# Editing a nanobody against fumarase D

The surface this nanobody covered on fumarase D from Yersiniaceae was mostly helical, with a short loop alongside. It offered a mixture of aromatic, aliphatic and polar side chains, which the 126-residue binder met chiefly through CDR2 and CDR3.

Target sequence: MVDEKAANQDDVHAVIGYAVALLLEAERPVHLHEIAALLKHEAEKASNEVFKHNCLNALRLIAEKMN

Starting nanobody: QVQLVESGGGLVQAGGSLRLSCAASGRTSSISIMGWFRQAQGKEREFVATIIWIVGLAYYTNSVKGRFTISRDDATNTVYLQMNSLKPEDTAIYYCAALKQGLSLYTDKPEDFDYWGQGTQVTVSS

The two are predicted to dock like this:
Amino acid sequence: MVDEKAANQDDVHAVIGYAVALLLEAERPVHLHEIAALLKHEAEKASNEVFKHNCLNALRLIAEKMN
Amino acid sequence: QVQLVESGGGLVQAGGSLRLSCAASGRTSSISIMGWFRQAQGKEREFVATIIWIVGLAYYTNSVKGRFTISRDDATNTVYLQMNSLKPEDTAIYYCAALKQGLSLYTDKPEDFDYWGQGTQVTVSS
């Protein structure tokens, strides 16, 4: 049986990768601030708690690298 | 220019299982999110499950978690909804929906989706 914690961590990394892919497809800058802004926006509008949780955890990882 | 065709609906006893399929055709390379919605008689269309195509992440409404699984087959551009432990309250018309690429990482709002199938009836008897 797959550990849900491990799957959630993989999901967090996948959300970051997807955010980068969306910025690239939209031909927008791929900078830490752009990724963080997208994740923050998505987390604020999210009605699904699992998705919101993934975005907030992804944002935390990105924010740790911005200072 | 995307066509969605659902199949797999039907009549099933409570506790039973059904597998819905949604085959996408046309200009499918622009699809970023696919999902399932349902509409019971007299109610608004409600979110059931979504899958983010490129990464395979799936999200569910609370009432179906642990019972329903959305999955995809890249080779056939088909999305499935495996519905287990069905209950009478799952009775509805189930619709497949697709969203074209944009800056949205997620949506579960029907008004955000660009393409819809015609629906397939699922009836769960007690």

Residues are numbered sequentially along each chain, not by an antibody scheme. All structures and binding effects described here were computed, and none has been checked by experiment.

## Round 1: Ile54 to Met

The Ile54 to Met mutant, in CDR2, looked like an improvement in predicted binding. Isoleucine had rested against the target's Tyr18, and methionine kept that contact while also reaching Ala21. Its longer, unbranched side chain may have fitted the helix more easily. The edit was carried forward.

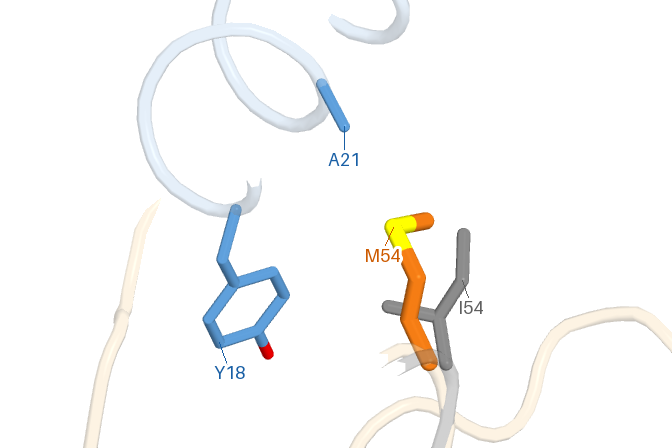
Ile54 to Met near Tyr18 and Ala21, with the old side chain gray, the new one orange and the target's residues blue. Throughout, dashed lines are the polar contacts of just the one model drawn; the discussion ignores those that don't recur across predictions.

## Round 2: Asp108 to Phe

Here Asp108 to Phe, in CDR3, sharply lowered predicted binding. Aspartate had formed a hydrogen bond with Ser47 in the target's loop, which a phenyl ring cannot do. The mutant could not be placed reliably on the target and was dropped.

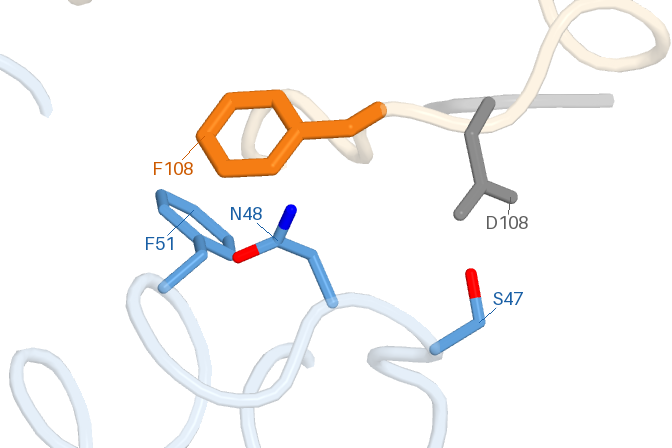
Asp108 to Phe beside the target's Ser47, Asn48 and Phe51.

## Round 3: Leu103 to Thr

With Leu103 to Thr in CDR3, the nanobody was predicted to bind about as tightly as the best design so far. Leucine had lain against the target's Ala26, whereas threonine only grazed Leu22. Meanwhile the binder's Ser104 gained a hydrogen bond to the target's Lys45, perhaps offsetting the loss. Leucine stayed.

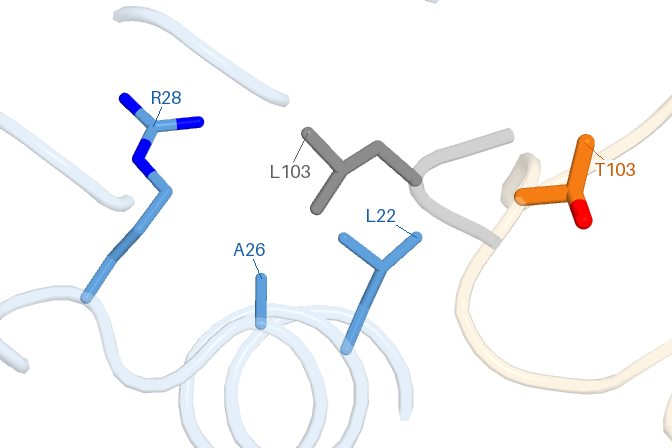
Leu103 to Thr near the target's Leu22, Ala26 and Arg28.

## Round 4: Tyr59 to Glu and Leu103 to Gln

Predicted affinity after Tyr59 to Glu and Leu103 to Gln was greatly reduced. Tyr59, in CDR2, had nestled against the target's Asn48, Val50 and Phe51 and hydrogen-bonded to Asn54, while Leu103 had met Ala26. No dependable binding arrangement emerged for the mutant. Exchanging a ring for a charge beside hydrophobic residues was a plausible cause, but this round could not separate the edits. Neither was kept.

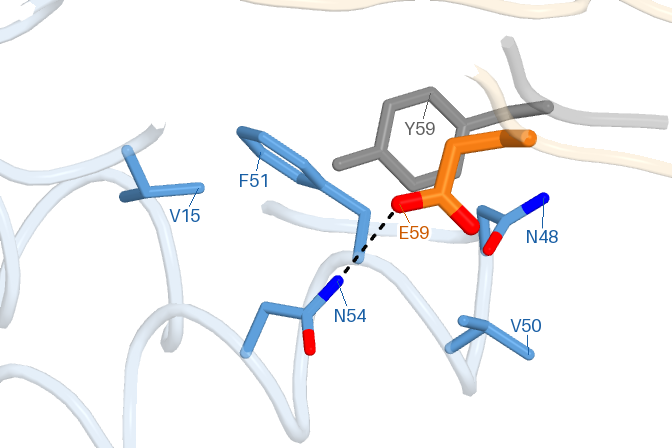
Tyr59 to Glu among the target's Val15, Asn48, Val50, Phe51 and Asn54.

## Round 5: Val55 to Pro

Val55 to Pro, in CDR2, was unfavorable for predicted binding. Proline touched the target's Ala14 and Tyr18 just as valine had, but the binder's neighboring Met54 lost its contact with Ala21. Proline restricts the backbone and may have shifted this part of the loop. Valine was retained.

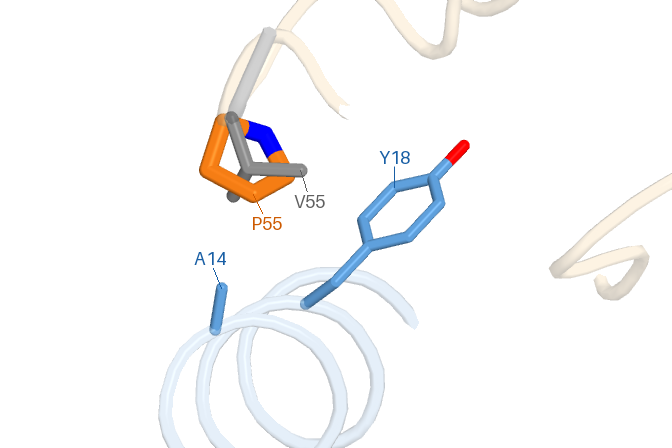
Val55 to Pro against the target's Ala14 and Tyr18.

## Round 6: Leu105 to Asp

Given Leu105 to Asp in CDR3, the binder was expected to bind the target worse. Leucine had sat among the target's Tyr18, Ala19, Leu22, Leu38, Glu42 and Phe51, with its backbone hydrogen-bonded to Glu42. The mutant's position was uncertain, but a carboxylate would probably be costly to bury in this largely hydrophobic pocket, particularly beside a glutamate. The edit was rejected.

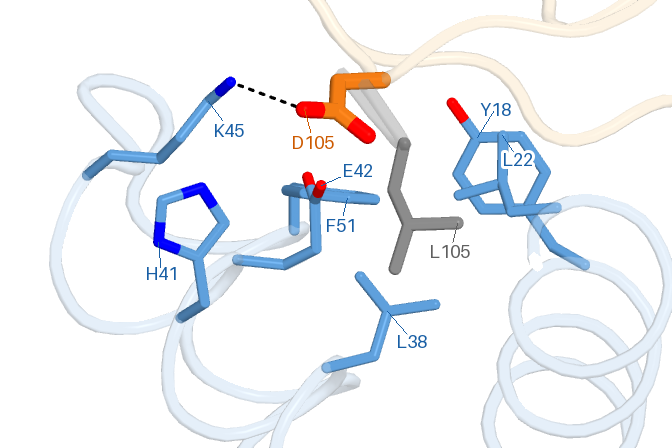
Leu105 to Asp amid the target's Tyr18, Leu22, Leu38, His41, Glu42, Lys45 and Phe51.

## Round 7: Asp108 to Tyr

The Asp108 to Tyr mutant looked like a long step backward in the predictions. It gave no trustworthy model of the complex. Tyrosine can form hydrogen bonds, but its hydroxyl sits at the far end of a bulky ring and probably could not stand in for aspartate at the target's Ser47. Aspartate stayed.

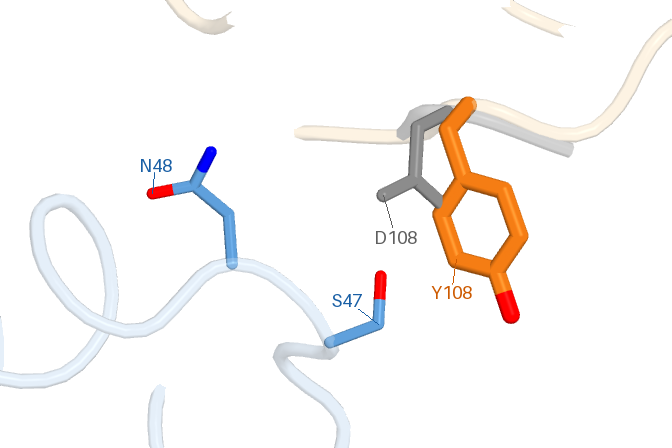
Asp108 to Tyr beside the target's Ser47 and Asn48.

## Round 8: Tyr59 to Thr

Here Tyr59 to Thr lowered computed binding substantially. Threonine kept a hydroxyl, but was probably too short to cover the target's Val50 and Phe51 or to reach Asn54, and the binder's placement became unreliable. Losing Tyr59 was thus damaging even without a new charge or a second edit. The edit was discarded.

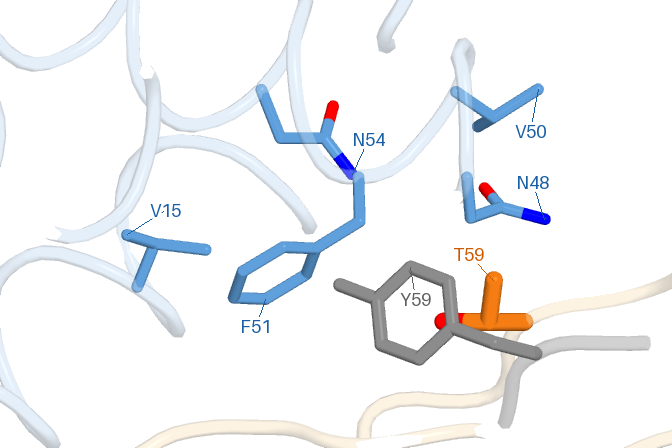
Tyr59 to Thr among the target's Val15, Asn48, Val50, Phe51 and Asn54.

## Round 9: Gly102 to Pro and Tyr106 to Phe

With Gly102 to Pro and Tyr106 to Phe, both in CDR3, the nanobody was a tighter predicted binder than the best design so far. Glycine had brushed the target's Leu22, and proline lightly touched Tyr18 as well. Phenylalanine preserved tyrosine's contacts with Asn48 and Phe51, while the binder's Leu57 gained one with Val15. This round alone could not assign the credit, and both edits were carried forward.

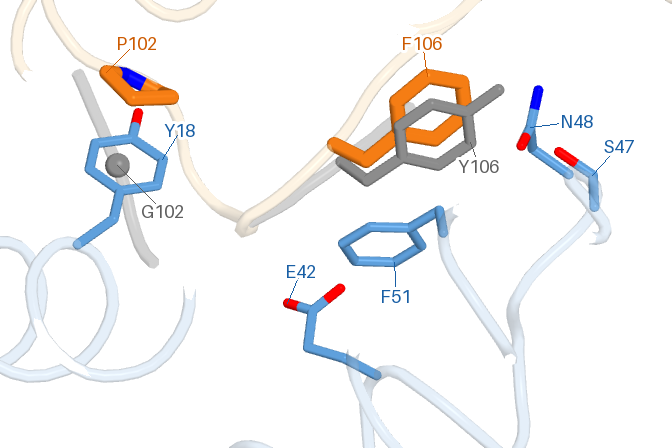
Gly102 to Pro and Tyr106 to Phe with the target's Tyr18, Glu42, Ser47, Asn48 and Phe51.

## Round 10: Pro102 to Gly

Predicted affinity after Pro102 to Gly fell steeply. The light touch on the target's Tyr18 disappeared and the binder's Leu103 settled against Leu22, changes that seemed too small to explain the drop. Because Phe106 remained, this reversal isolated the value of proline, which may have held CDR3 in a suitable shape. Proline was kept.

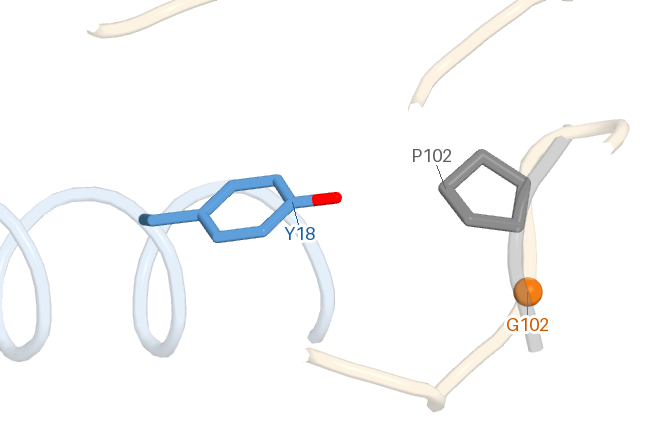
Pro102 to Gly near the target's Tyr18.

## Round 11: Gln101 to Lys

Gln101 to Lys, in CDR3, was essentially neutral for predicted binding. Glutamine had only skimmed the target's Glu25, and lysine made no persistent contact despite its complementary charge. The position seemed too peripheral for a salt bridge to hold, and glutamine stayed.

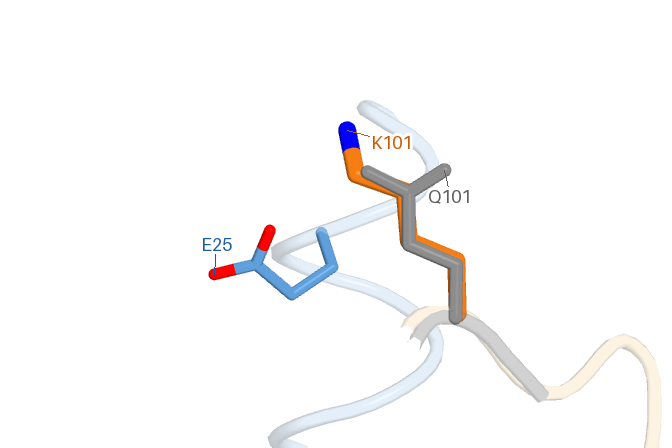
Gln101 to Lys near the target's Glu25.

## Round 12: Asp108 to Thr

Given Asp108 to Thr, the binder was expected to bind far worse. Even this small, polar replacement left its position on the target unresolved. Bulk alone therefore could not account for all the losses at this site, and the carboxylate's charge or its geometry toward the target's Ser47 probably mattered. The edit was dropped.

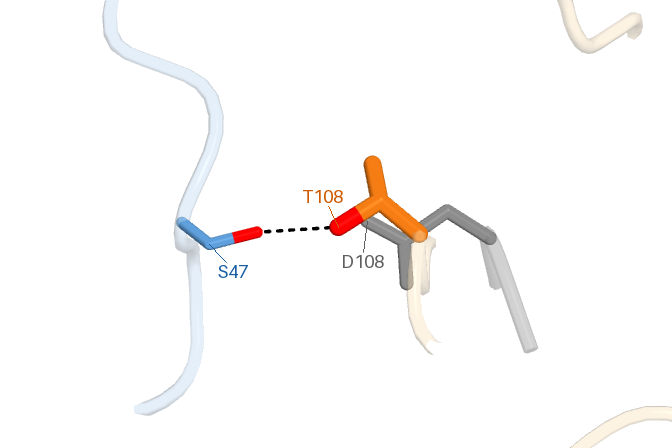
Asp108 to Thr beside the target's Ser47.

## Round 13: Met54 to Leu

The Met54 to Leu mutant looked like a wash in the predictions. Leucine made only glancing contact with the target's Tyr18 and Ala21, where methionine had fitted closely. A snug fit there apparently added little to this design. Methionine was retained.

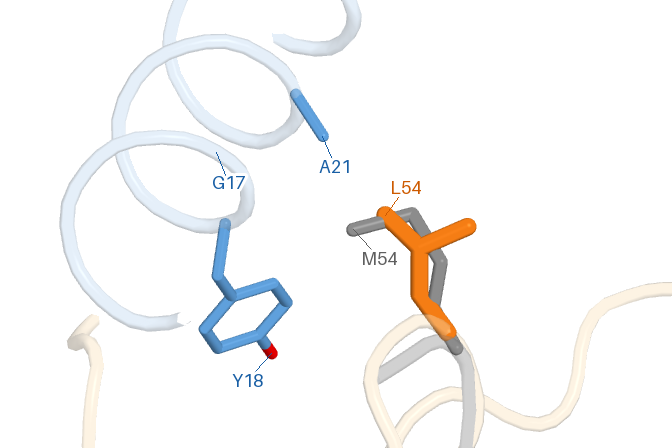
Met54 to Leu over the target's Gly17, Tyr18 and Ala21.

## Round 14: Leu57 to Gly and Phe106 to Val

Here Leu57 to Gly and Phe106 to Val together lowered predicted binding severely. Leu57, in CDR2, had covered the target's Asp11, Ala14 and Val15, and Phe106 had covered Asn48 and Phe51. Both edits removed hydrophobic surface, and the mutant could not be positioned convincingly. Their separate costs were unknown, and neither was kept.

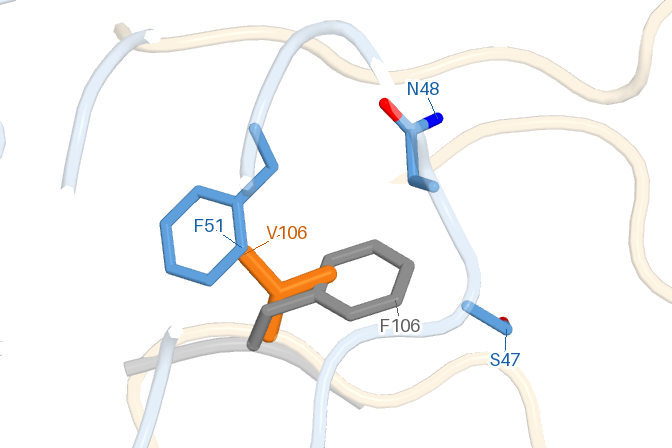
Phe106 to Val near the target's Ser47, Asn48 and Phe51.

## Round 15: Pro102 to Gly and Leu103 to Thr

With Pro102 to Gly and Leu103 to Thr, the nanobody was a much looser predicted binder than the best design so far. Pro102 had been in light contact with the target's Tyr18 and Leu22, and Leu103 with Leu22. The mutant had no reliable placement. Removing proline had already been costly alone, so the result said little against threonine. The pair was rejected.

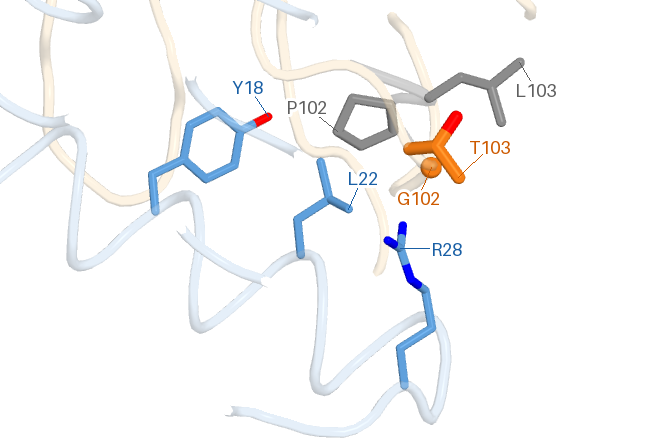
Pro102 to Gly and Leu103 to Thr near the target's Tyr18, Leu22 and Arg28.

## Round 16: Ser104 to Ile

Computed affinity after Ser104 to Ile, in CDR3, was much reduced. Serine had lain just within reach of the target's Tyr18, Leu22, Glu42 and Lys45. The mutant's binding arrangement was uncertain, but a larger, branched, nonpolar side chain may have crowded this partly charged spot. Serine stayed.

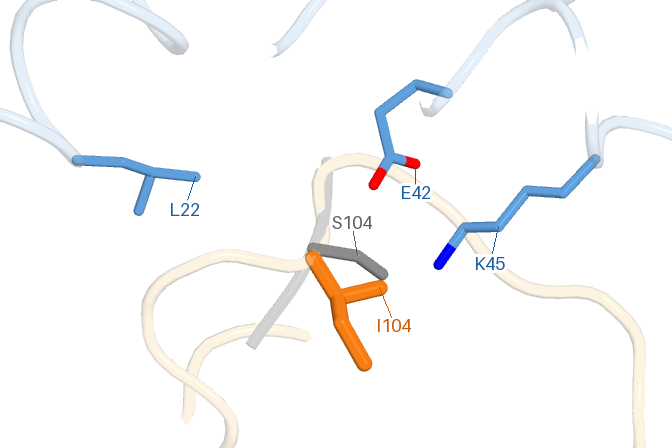
Ser104 to Ile near the target's Leu22, Glu42 and Lys45.

## Round 17: Met54 to Ser

Met54 to Ser was roughly neutral for predicted binding. Serine lost the target's Ala21 and only brushed Tyr18, further suggesting that close packing here was dispensable. The gain in round 1 may have owed something to removing isoleucine's branch next to the backbone, though that edit was made in an earlier design. Methionine remained.

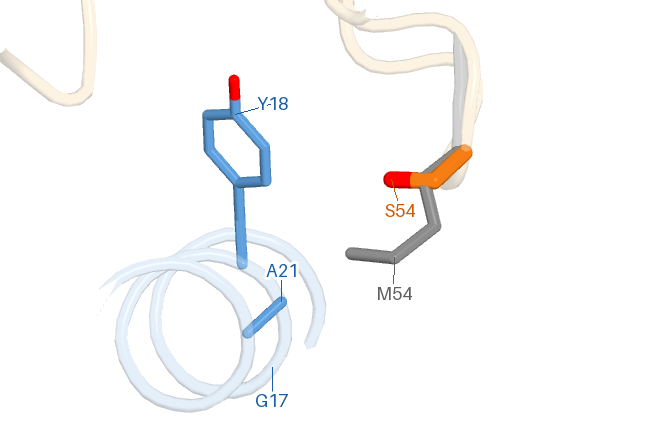
Met54 to Ser over the target's Gly17, Tyr18 and Ala21.

## Round 18: Leu103 to Thr

Given Leu103 to Thr, the binder was expected to bind the target better. Leucine had only grazed the target's Leu22, and threonine did the same while also brushing Glu42. These faint contacts did not explain the gain. The same edit had been neutral in round 3, before Pro102 and Phe106 arrived, so its value appeared to depend on the surrounding loop. It was carried forward.

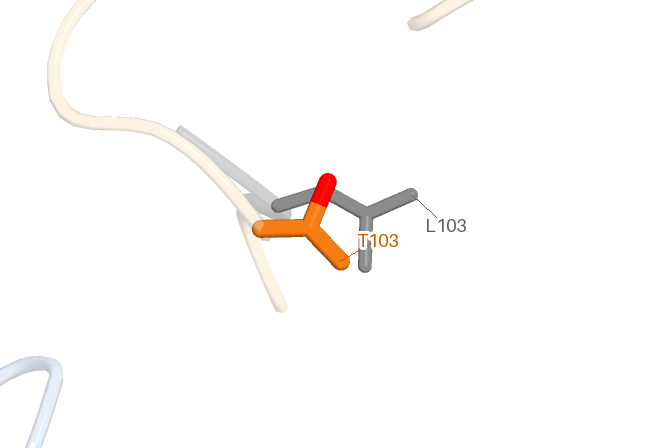
Leu103 to Thr, with no target residue close enough to be drawn.

## Round 19: Phe106 to Ile

The Phe106 to Ile mutant looked like a major step backward in predicted binding. Phenylalanine had lain against the target's Asn48 and Phe51, and without it the complex could not be modeled with confidence. Isoleucine is also hydrophobic, so the flat aromatic ring probably mattered, in keeping with the tolerance for tyrosine and the loss in the round that included valine. Phenylalanine was kept.

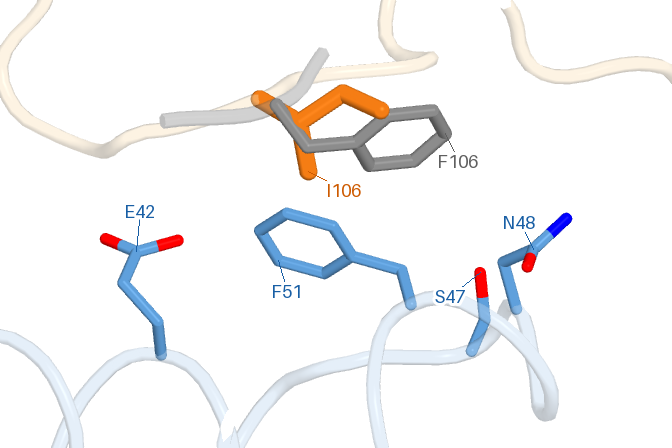
Phe106 to Ile near the target's Glu42, Ser47, Asn48 and Phe51.

## The resulting design and what the target favored

The best design overall came from round 18 and carried Ile54 to Met, Gly102 to Pro, Leu103 to Thr and Tyr106 to Phe. It was predicted to bind far better than the starting nanobody, although confidence in its modeled interface was only moderate.

Final nanobody: QVQLVESGGGLVQAGGSLRLSCAASGRTSSISIMGWFRQAQGKEREFVATIIWMVGLAYYTNSVKGRFTISRDDATNTVYLQMNSLKPEDTAIYYCAALKQPTSLFTDKPEDFDYWGQGTQVTVSS

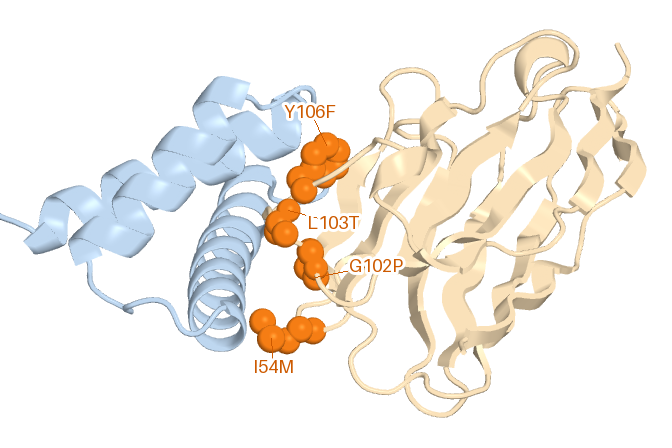
The whole final complex, with the target pale blue, the binder pale orange and the side chains that differ from the start as orange spheres.

The predictions favored a hydrophobic center with well-placed polar contacts around it. The binder's Leu105 filled the pocket lined by the target's Tyr18, Ala19, Leu22, Leu38 and Phe51, while aromatic rings at binder positions 59 and 106 both met Phe51. Hydrogen bonds joined the binder's Tyr59 to Asn54, Asp108 to Ser47, and the backbones of Tyr60 and Leu105 to Asn48 and Glu42, respectively. In CDR2, the nonpolar Ile52, Met54, Val55 and Leu57 covered the target helix from Asp11 to Ala21.

Within CDR3, the predictions also favored a rigid proline at 102, threonine beside it at 103 and a small serine at 104, although all touched the target only lightly. Binder positions 54 and 101 tolerated some variation. The changes to avoid, by these predictions, were losing the ring at 59 or 106, replacing Asp108, burying an acid at 105, adding hydrophobic bulk at 104, putting proline at 55 and returning 102 to glycine.